# Designing an antibody Fv against a winged helix-turn-helix protein

The target was a winged helix-turn-helix domain-containing protein from *Burkholderia*.

Target sequence: MIQIGTLSVDFEQRDIRRQGASLRIGARALDILEVLHRASGSVVSKDDIMDAVWPGLIVEENRLQVHVATLRKALGTSRDLIKTVPGRGYLLVACASPGHRLDQ

Starting Fv, numbered sequentially along each chain: VH: QVQLQQSGAELVRPGASVTLSCKASGYNFFLHAMHWVKQTPVHGLEWIGTIAPFFGREAYNQKFKGKAILTAGKSSSTAYMELRSLTSEDSAVYYCTGRKSYPQYWGQGTLVTVSA VL: DVVMTQTPLSLPVSLGDQASISCRSSQSPLDKNGNRYLHWYLQKPGQSPNLLIYKTSNRASGVPDRFSGSGSGTDFTLKISRVEAEDLGVYFCSQVSDSTVTFGGGTKLEIK

Backbone model:
């Protein structure tokens, strides 16, 4: 179990909870969350997300946007942890990212 | 500057196995699908299968199930294809190609010759 | 499953001619939103295939504008407005459907 904002997530068991209650999101939305999580706060391009999540399938960019909206709804008050980076892709802000950046 | 560098030509005997490699550079190998394609004069271009390294997903053309095994070395950015129980029908040029769901960039090809 | 039929198999031309290559798919490569997933490749002698046109009509990077792709439903066309020597080789159409990649049989563009 790891904590992503308001969500408790077990990627191996495909289990996602909010305040202890099981939360049903689609398998592809959970896949997207895992891709963004493992990027450790780095931007992942839309193409890279689609290739990882839907390899060898015909997929439209609006399908990605729908799943990102589902993730943001699931995050509730933590929805801003998933950032859209215009022209580049998406990132998931690491809740505590001590190795990512020096405070200036 | 995307490059797919394939291993060298193979001369092998019937019944043996061979493993071909495809080293990717210039993009994030881990996030992208890699396809393998066979080329012969008789059948033209035939898709063998696809591997997606991030989630470890594989898809095969039914014709090549049991013949080809696709794997990936995530840290080495290298895709592999093992061809089993070789016959003269497996003599071909084999390509790796990525990085999209459709073939976009192609390796230089590896000639496999199966000869007694 | 999906069968891709290219015509002609061989297309002899003179330099400067207009050339037209057809590809017919047994299943439409369009999704329900009209995105087109038929692609064209050129394989020059002794080389790997190279992406020429993606998603029916989009030229890949570095492809001259004398190449154009079009089509709808199951019938697709690649046109070359003025053939140059560097355009000679074998042209393949390709479709991706349900994790499956299918290629046409090829059209050889060659000098008369």
């Amino acid at each position: 179990m790891i904590q992503i904002g308001t969500l408790s997530v077990d990627f191996e068991q495909r289990d996602i909870r909010r305040q202890g209650a099981s939360l049903r999101i689609g398998a592809r939305a959970l896949d997207i969350l895992e891709v963004l999580h493992r990027a450790s706060g780095s931007v992942v391009s839309k193409d890279d997300i689609m290739d990882a999540v839907w390899p060898g399938l015909i997929v439209e960019e609006n399908r990605l946007q729908v799943h990102v909206a589902t993730l943001r709804k699931a995050l509730g008050t933590s929805r801003d942890l998933i950032k859209t980076v215009p022209g580049r892709g998406y990132l998931l802000v690491a809740c505590a990212s001590p190795g990512h950046r020096l405070d200036q | 500057q995307v490059q797919l560098q394939q291993s060298g030509a193979e001369l092998v005997r019937p019944g043996a196995s061979v493993t071909l490699s495809c080293k990717a550079s210039g993009y994030n190998f881990f996030l992208h699908a890699m396809h393998w394609v066979k080329q012969t004069p008789v059948h033209g271009l035939e898709w063998i299968g696809t591997i997606a390294p991030f989630f470890g997903r594989e898809a095969y053309n039914q014709k090549f199930k049991g013949k080809a095994i696709l794997t990936a070395g995530k840290s080495s950015s290298t895709a592999y294809m093992e061809l089993r129980s070789l016959t003269s029908e497996d003599s071909a040029v084999y390509y790796c190609t990525g990085r999209k769901s459709y073939p976009q960039y192609w390796g230089q090809g590896t000639l496999v010759t199966v000869s007694a | 499953d999906v069968v891709m039929t290219q015509t002609p198999l061989s297309l002899p031309v003179s330099l400067g001619d207009q050339a037209s290559i057809s590809c017919r798919s047994s299943q439409s490569p369009l999704d329900k939103n009209g995105n087109r997933y038929l692609h064209w490749y050129l394989q020059k002698p002794g080389q790997s295939p190279n992406l020429l046109i993606y998603k029916t009509s989009n030229r890949a990077s570095g492809v001259p504008d004398r190449f154009s792709g079009s089509g709808s439903g199951t019938d697709f066309t690649l046109k070359i407005s003025r053939v140059e020597a560097e355009d000679l080789g074998v042209y393949f159409c390709s479709q991706v459907s349900d994790s499956t990649v299918t290629f046409g049989g090829g059209t050889k563009l060659e000098i008369k």

All structures and outcomes here were computed, and binding was never measured.

## CDR-L1 and the loops facing the target's helices

Round 1 tested VL K32E, at a CDR-L1 lysine with no lasting target contact. Predicted affinity was essentially unchanged, and the starting design remained the incumbent, or best design so far. The glutamate formed a salt bridge with target Arg63, but VL Ser99 lost its backbone hydrogen bond to target Gly56, perhaps cancelling the gain.

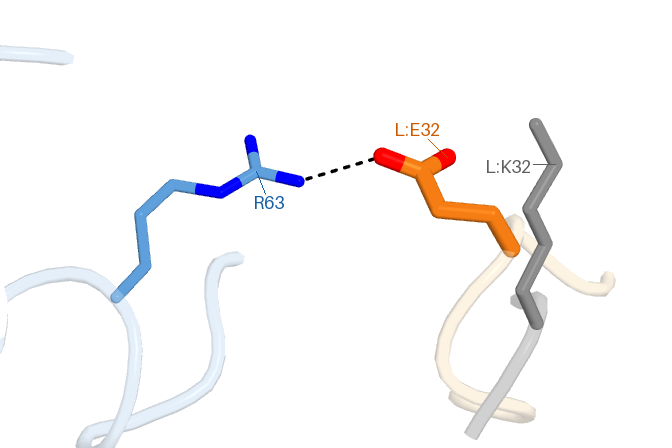
VL K32E beside target Arg63, with the old side chain gray, the new one orange and the target blue. The close-ups each come from a single predicted structure, whose polar contacts are dashed; the text follows the consensus of the predictions, so the two can differ.

Round 2 combined VH L31K/F55I/K100G with VL S99H. VH Leu31 had rested on target Asp48, and VH Phe55 on target Asp31, Val35, Ala52 and Val53. VH Lys100 had paired with target Asp47, and VL Ser99 had bonded to target Gly56. Computed binding went down sharply. The complex could not be modelled reliably, and no single mutation could be blamed.

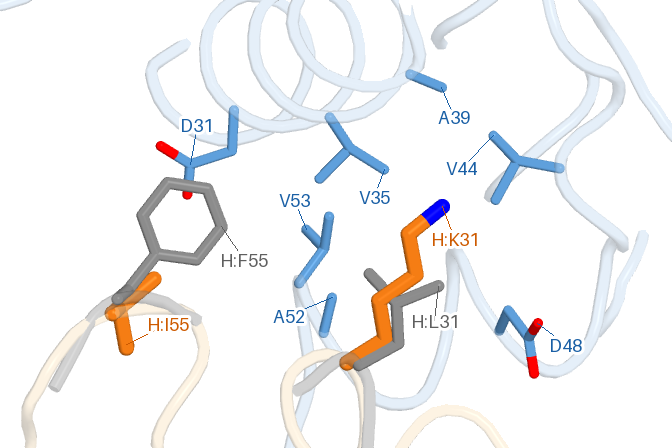
VH L31K/F55I laid onto the earlier pose, near target Val35, Asp48, Ala52 and Val53.

In round 3, VH F30Y added a hydroxyl to a CDR-H1 ring lying against target Arg38. The calculation showed no real preference, so the incumbent stayed. The tyrosine only grazed that arginine, suggesting that the contact contributed little.

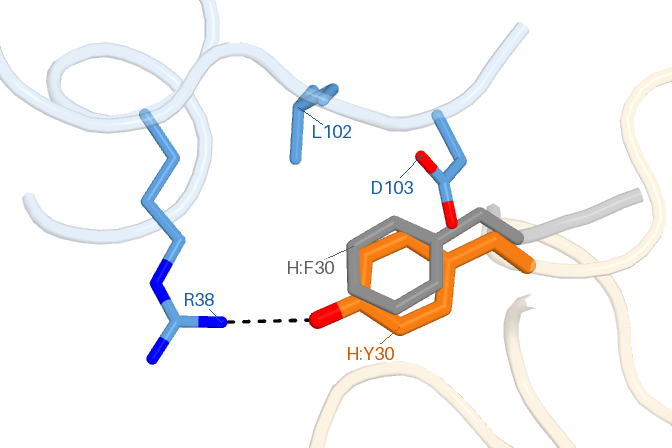
VH F30Y near target Arg38, Leu102 and Asp103.

Round 4 made VH H32Y/F55Y and VL S99T/T100I. VH His32 had hydrogen-bonded to target Asp48 and Asp51, and VH Phe55 had covered the helical patch around target Val35. VL Ser99 had bonded to target Gly56, which VL Thr100 brushed. The variant underperformed in silico, with a placement too uncertain to reveal new contacts.

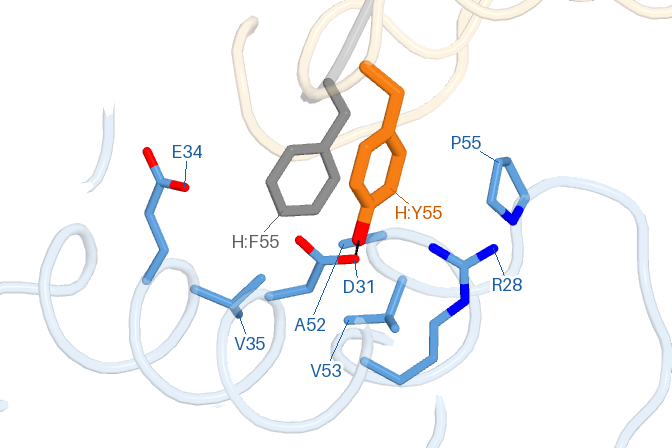
VH F55Y, one of this round's mutations, near target Asp31, Val35, Ala52 and Val53.

Round 5 isolated VH F55Y, on that same patch. It was predicted to weaken binding, and again no dependable pose emerged. Tyrosine differs from phenylalanine only by a hydroxyl, so the largely nonpolar site may have lacked room or a hydrogen-bonding partner for it.

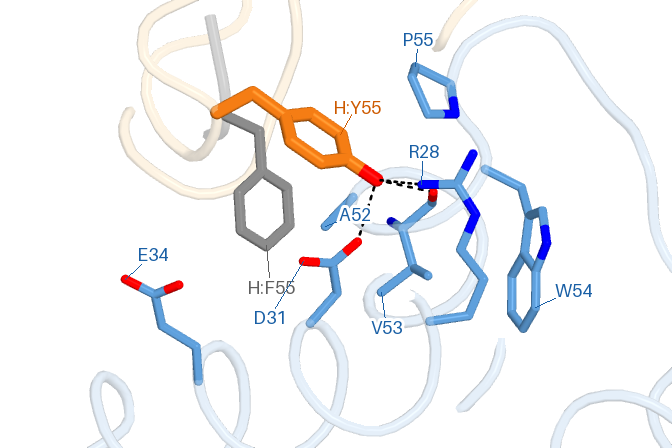
VH F55Y alone, near target Asp31, Glu34, Ala52 and Val53.

## CDR-H3 and the target loop around Ile58

Round 6 introduced VH S101Y in CDR-H3, where serine had only skimmed target Asp51, Gly56 and Leu57. Predicted affinity was much higher, and the variant became the incumbent. The new ring packed against target Ile58, as did VL Asp31, which no longer sat close to the like charge of target Glu60. VH Lys100 traded its salt bridge with target Asp47 for packing on target Asp51 and a hydrogen bond to the backbone of target Trp54. The larger side chain probably buried nonpolar surface that serine could not reach and helped reseat its neighbors.

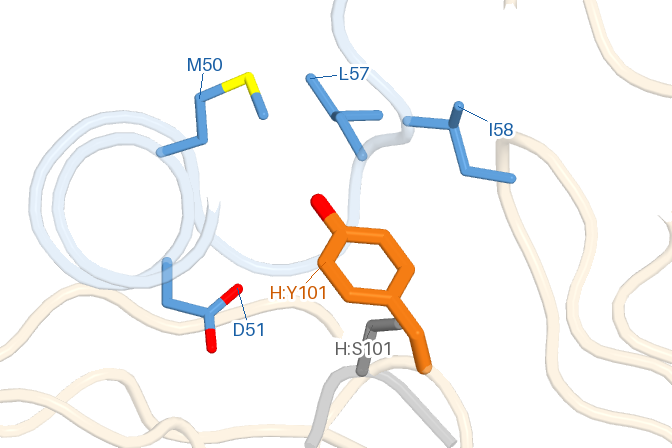
VH S101Y near target Met50, Asp51, Leu57 and Ile58, with the old binder laid onto the new pose.

In round 7, VL Y37H replaced another ring touching target Ile58. It was strongly disfavored by the calculation. Histidine kept that contact, so the local packing did not explain the result. Elsewhere, VH Lys100 reverted to its earlier pairing and VH Arg99 lost a salt bridge with target Asp48, although VL Ser99 gained bonds to target Gly56. In this background, the cost may have come from disturbing CDR-H3.

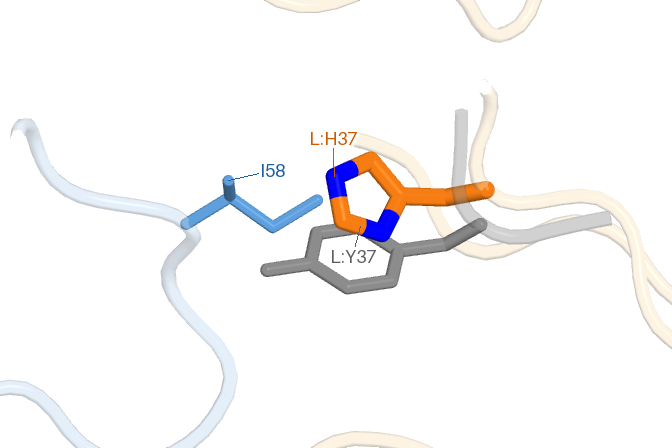
VL Y37H beside target Ile58, with the old binder laid onto the new pose.

Round 8 joined VH F30W/L31H/F55R to VL V96F. VH Phe30 and VL Val96 had lightly touched target Arg38 and Ile58, respectively. VH Leu31 had lain on target Val44 and Asp48, and VH Phe55 on its helical patch. Predicted affinity was far lower, and no trustworthy pose was found. Placing a charge against the patch's valines was one possible cause.

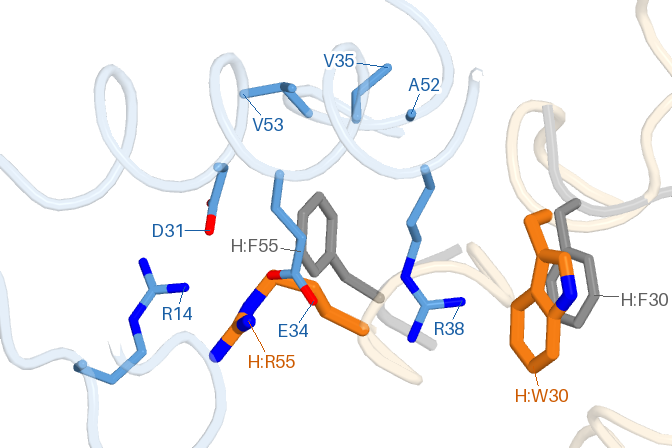
VH F30W/F55R near target Asp31, Val35, Arg38 and Val53.

Round 9 tested VH A33V/Y101W with VL N33S/D98L. VH Tyr101 had leaned on target Ile58, and VL Asn33 had hydrogen-bonded to the backbone of target Val59 and Glu61. VH Ala33 had grazed target Asp51, and VL Asp98 target Gly56 through Ile58. Computed binding went down. The pose shifted, putting the tryptophan on target Pro55 and Gly56, while the new valine and serine made no stable contact and the leucine stayed peripheral. Lost backbone bonds, including that from VH Lys100 to target Trp54, plausibly contributed.

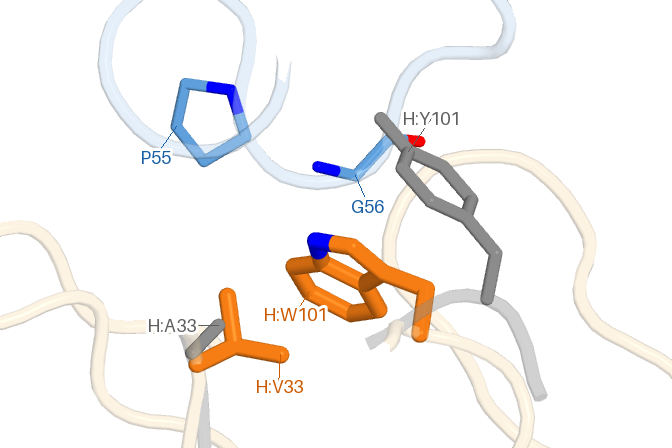
VH A33V/Y101W with target Pro55 and Gly56, the old binder laid onto the new pose.

## CDR-H2 and its surroundings

Round 10 made VH F30V/F55L/A59S and VL K32R. VH Phe55 had spanned the helical patch, VH Phe30 and Ala59 had brushed target Arg38 and Gly56, respectively, and VL Lys32 had rested on target Glu60. The set was predicted to weaken binding greatly. The valine packed on target Arg38, the arginine kept the lysine's partner, and the serine had none. The leucine reached only target Val53 and Pro55, while VH Arg57 lost its bonds to target Asp31 and Val53. This loosening of CDR-H2 was a likely contributor.

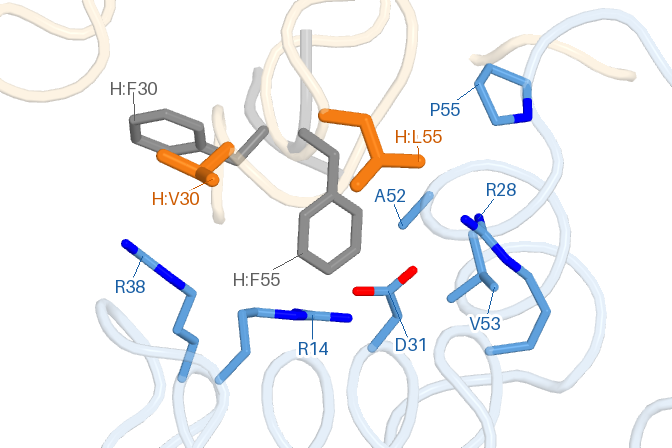
VH F30V/F55L near target Asp31, Arg38, Val53 and Pro55.

In round 11, VH E58Q neutralized a glutamate that had no regular partner on the target. Computed binding held level, and the mutation was not kept. The glutamine also stayed clear, presumably too distant to matter.

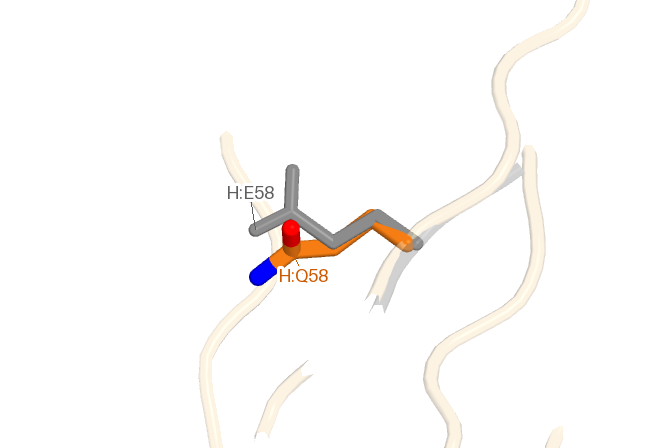
VH E58Q, with no target residue near enough to draw.

Round 12 examined VH F54L, at a ring packed against target Glu34, Val35, Arg38 and Ala52. The variant underperformed in silico. Leucine kept the other partners but missed the alanine, and VH His32 lost its hydrogen bond to target Asp48. Gains elsewhere apparently did not make up for the ring's longer reach.

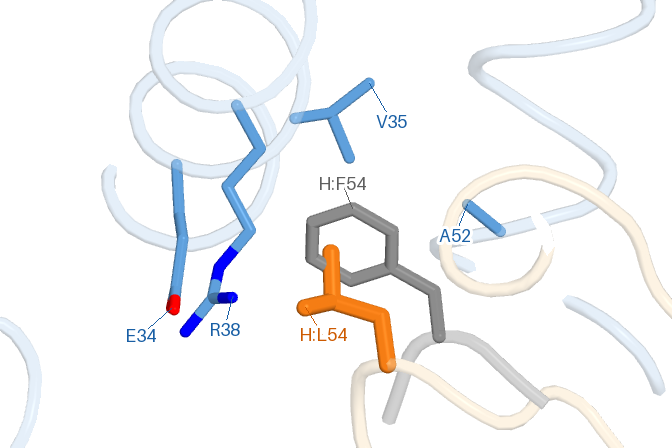
VH F54L against target Glu34, Val35, Arg38 and Ala52.

## CDR-H3 and the VL loops

Round 13 combined VH K100R with VL N33D/Y37H/S99D. VH Lys100 had engaged target Asp51 and Trp54, and VL Asn33 the target backbone at Val59 and Glu61. VL Tyr37 had lain on target Ile58, while VL Ser99 skimmed target Gly56. The combination was favored by the calculation and became the incumbent.

VH Arg100 hydrogen-bonded to the target backbone at Asp51, Trp54 and Gly56. Together with VH Thr50 and VL Val96 it packed on target Leu57, whose backbone now bonded to that of VL Asp98. VL His37 kept its hold on target Ile58, VH Tyr101 let go of it, and both new aspartates made only glancing contacts. Arginine's branched tip can bridge several carbonyls and may have helped, but it was never tested alone. VL Y37H, costly by itself, was carried forward in this company.

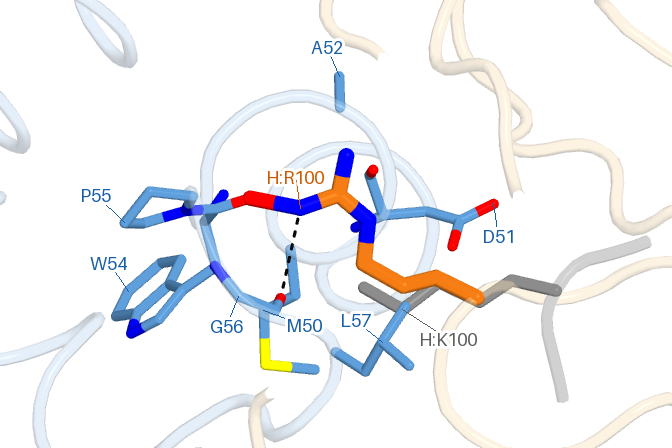
VH K100R among target Asp51, Trp54, Gly56 and Leu57.

Round 14 tested VH L31G/F55L with VL S97I/D99N. VH Leu31 had contacted target Asp48 and VH Phe55 the helical patch, while both VL residues had grazed target Leu57. Predicted affinity was much lower. The pose was too uncertain to interpret, though both VH mutations removed nonpolar bulk that had probably been useful.

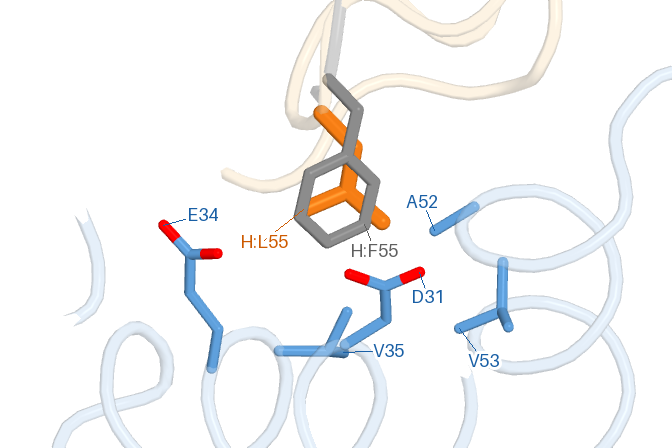
VH F55L near target Asp31, Glu34, Val35, Ala52 and Val53.

Round 15 made VL D31A/K55D/S97W/T100I. VL Lys55 had formed a salt bridge with target Glu61, and the others had lightly touched the target between Leu57 and Val59. The variant underperformed badly in silico and could not be placed with confidence. Turning an attractive charge pair into a repulsive one may have contributed.

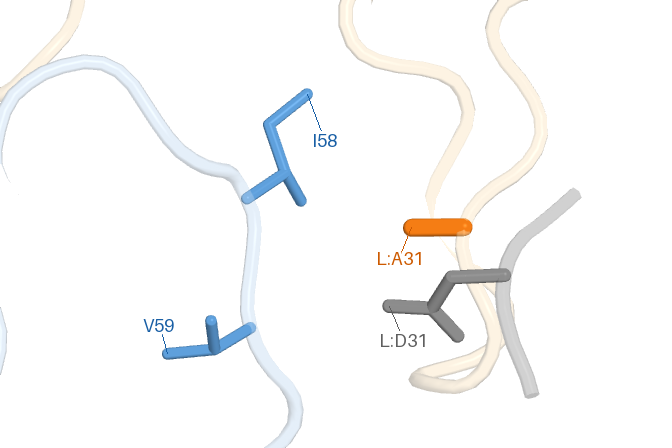
VL D31A near target Ile58 and Val59.

Round 16 applied VL K32E to the current incumbent, whose lysine just brushed target Glu60. Computed binding went down steeply, leaving no reliable pose. The same mutation had been neutral in round 1. With VL Asp33 now adjacent, another acid may have made CDR-L1 too negative to approach target Glu60 and Glu61.

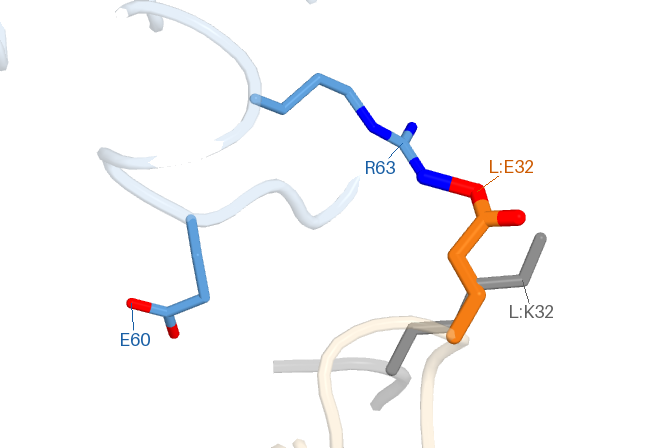
VL K32E near target Glu60 and Arg63.

## The interface as a whole

The best design came from round 13 and carried VH K100R/S101Y and VL N33D/Y37H/S99D. Its predicted affinity was far higher than the starting design's, although its interface was modelled with only moderate confidence.

Final Fv: VH: QVQLQQSGAELVRPGASVTLSCKASGYNFFLHAMHWVKQTPVHGLEWIGTIAPFFGREAYNQKFKGKAILTAGKSSSTAYMELRSLTSEDSAVYYCTGRRYYPQYWGQGTLVTVSA VL: DVVMTQTPLSLPVSLGDQASISCRSSQSPLDKDGNRHLHWYLQKPGQSPNLLIYKTSNRASGVPDRFSGSGSGTDFTLKISRVEAEDLGVYFCSQVSDDTVTFGGGTKLEIK

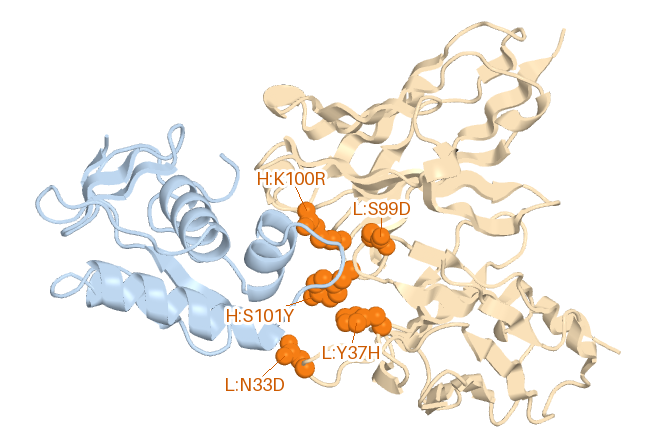
The final complex, with the target pale blue, the binder pale orange and side chains that differ from the start as orange spheres.

On the target's helices, around Val35 and Ala52, the predictions favored phenylalanine at VH 54 and 55, flanked by VH Arg57 pairing with target Asp31. Other target acids were also met by polar or basic side chains: Asp48 by VH His32 and Arg99, Asp51 by VH Arg99, and Glu61 by VL Lys55.

Along the target's loop, the clearest predicted gain was tyrosine at VH 101, which ended up packing on target Val59 and hydrogen-bonding to target Asp47. Arginine at VH 100, favored as part of a set, held the target backbone, while VH Trp47 and Thr50 and VL His37 and Val96 packed around target Leu57 and Ile58.

The predictions argued against leucine at VH 54, tyrosine at VH 55, VL Y37H on its own, and further acid in an already acidic CDR-L1. Every combination that replaced VH Phe55 was disfavored as well, pointing to a plain aromatic ring as the best choice tried there.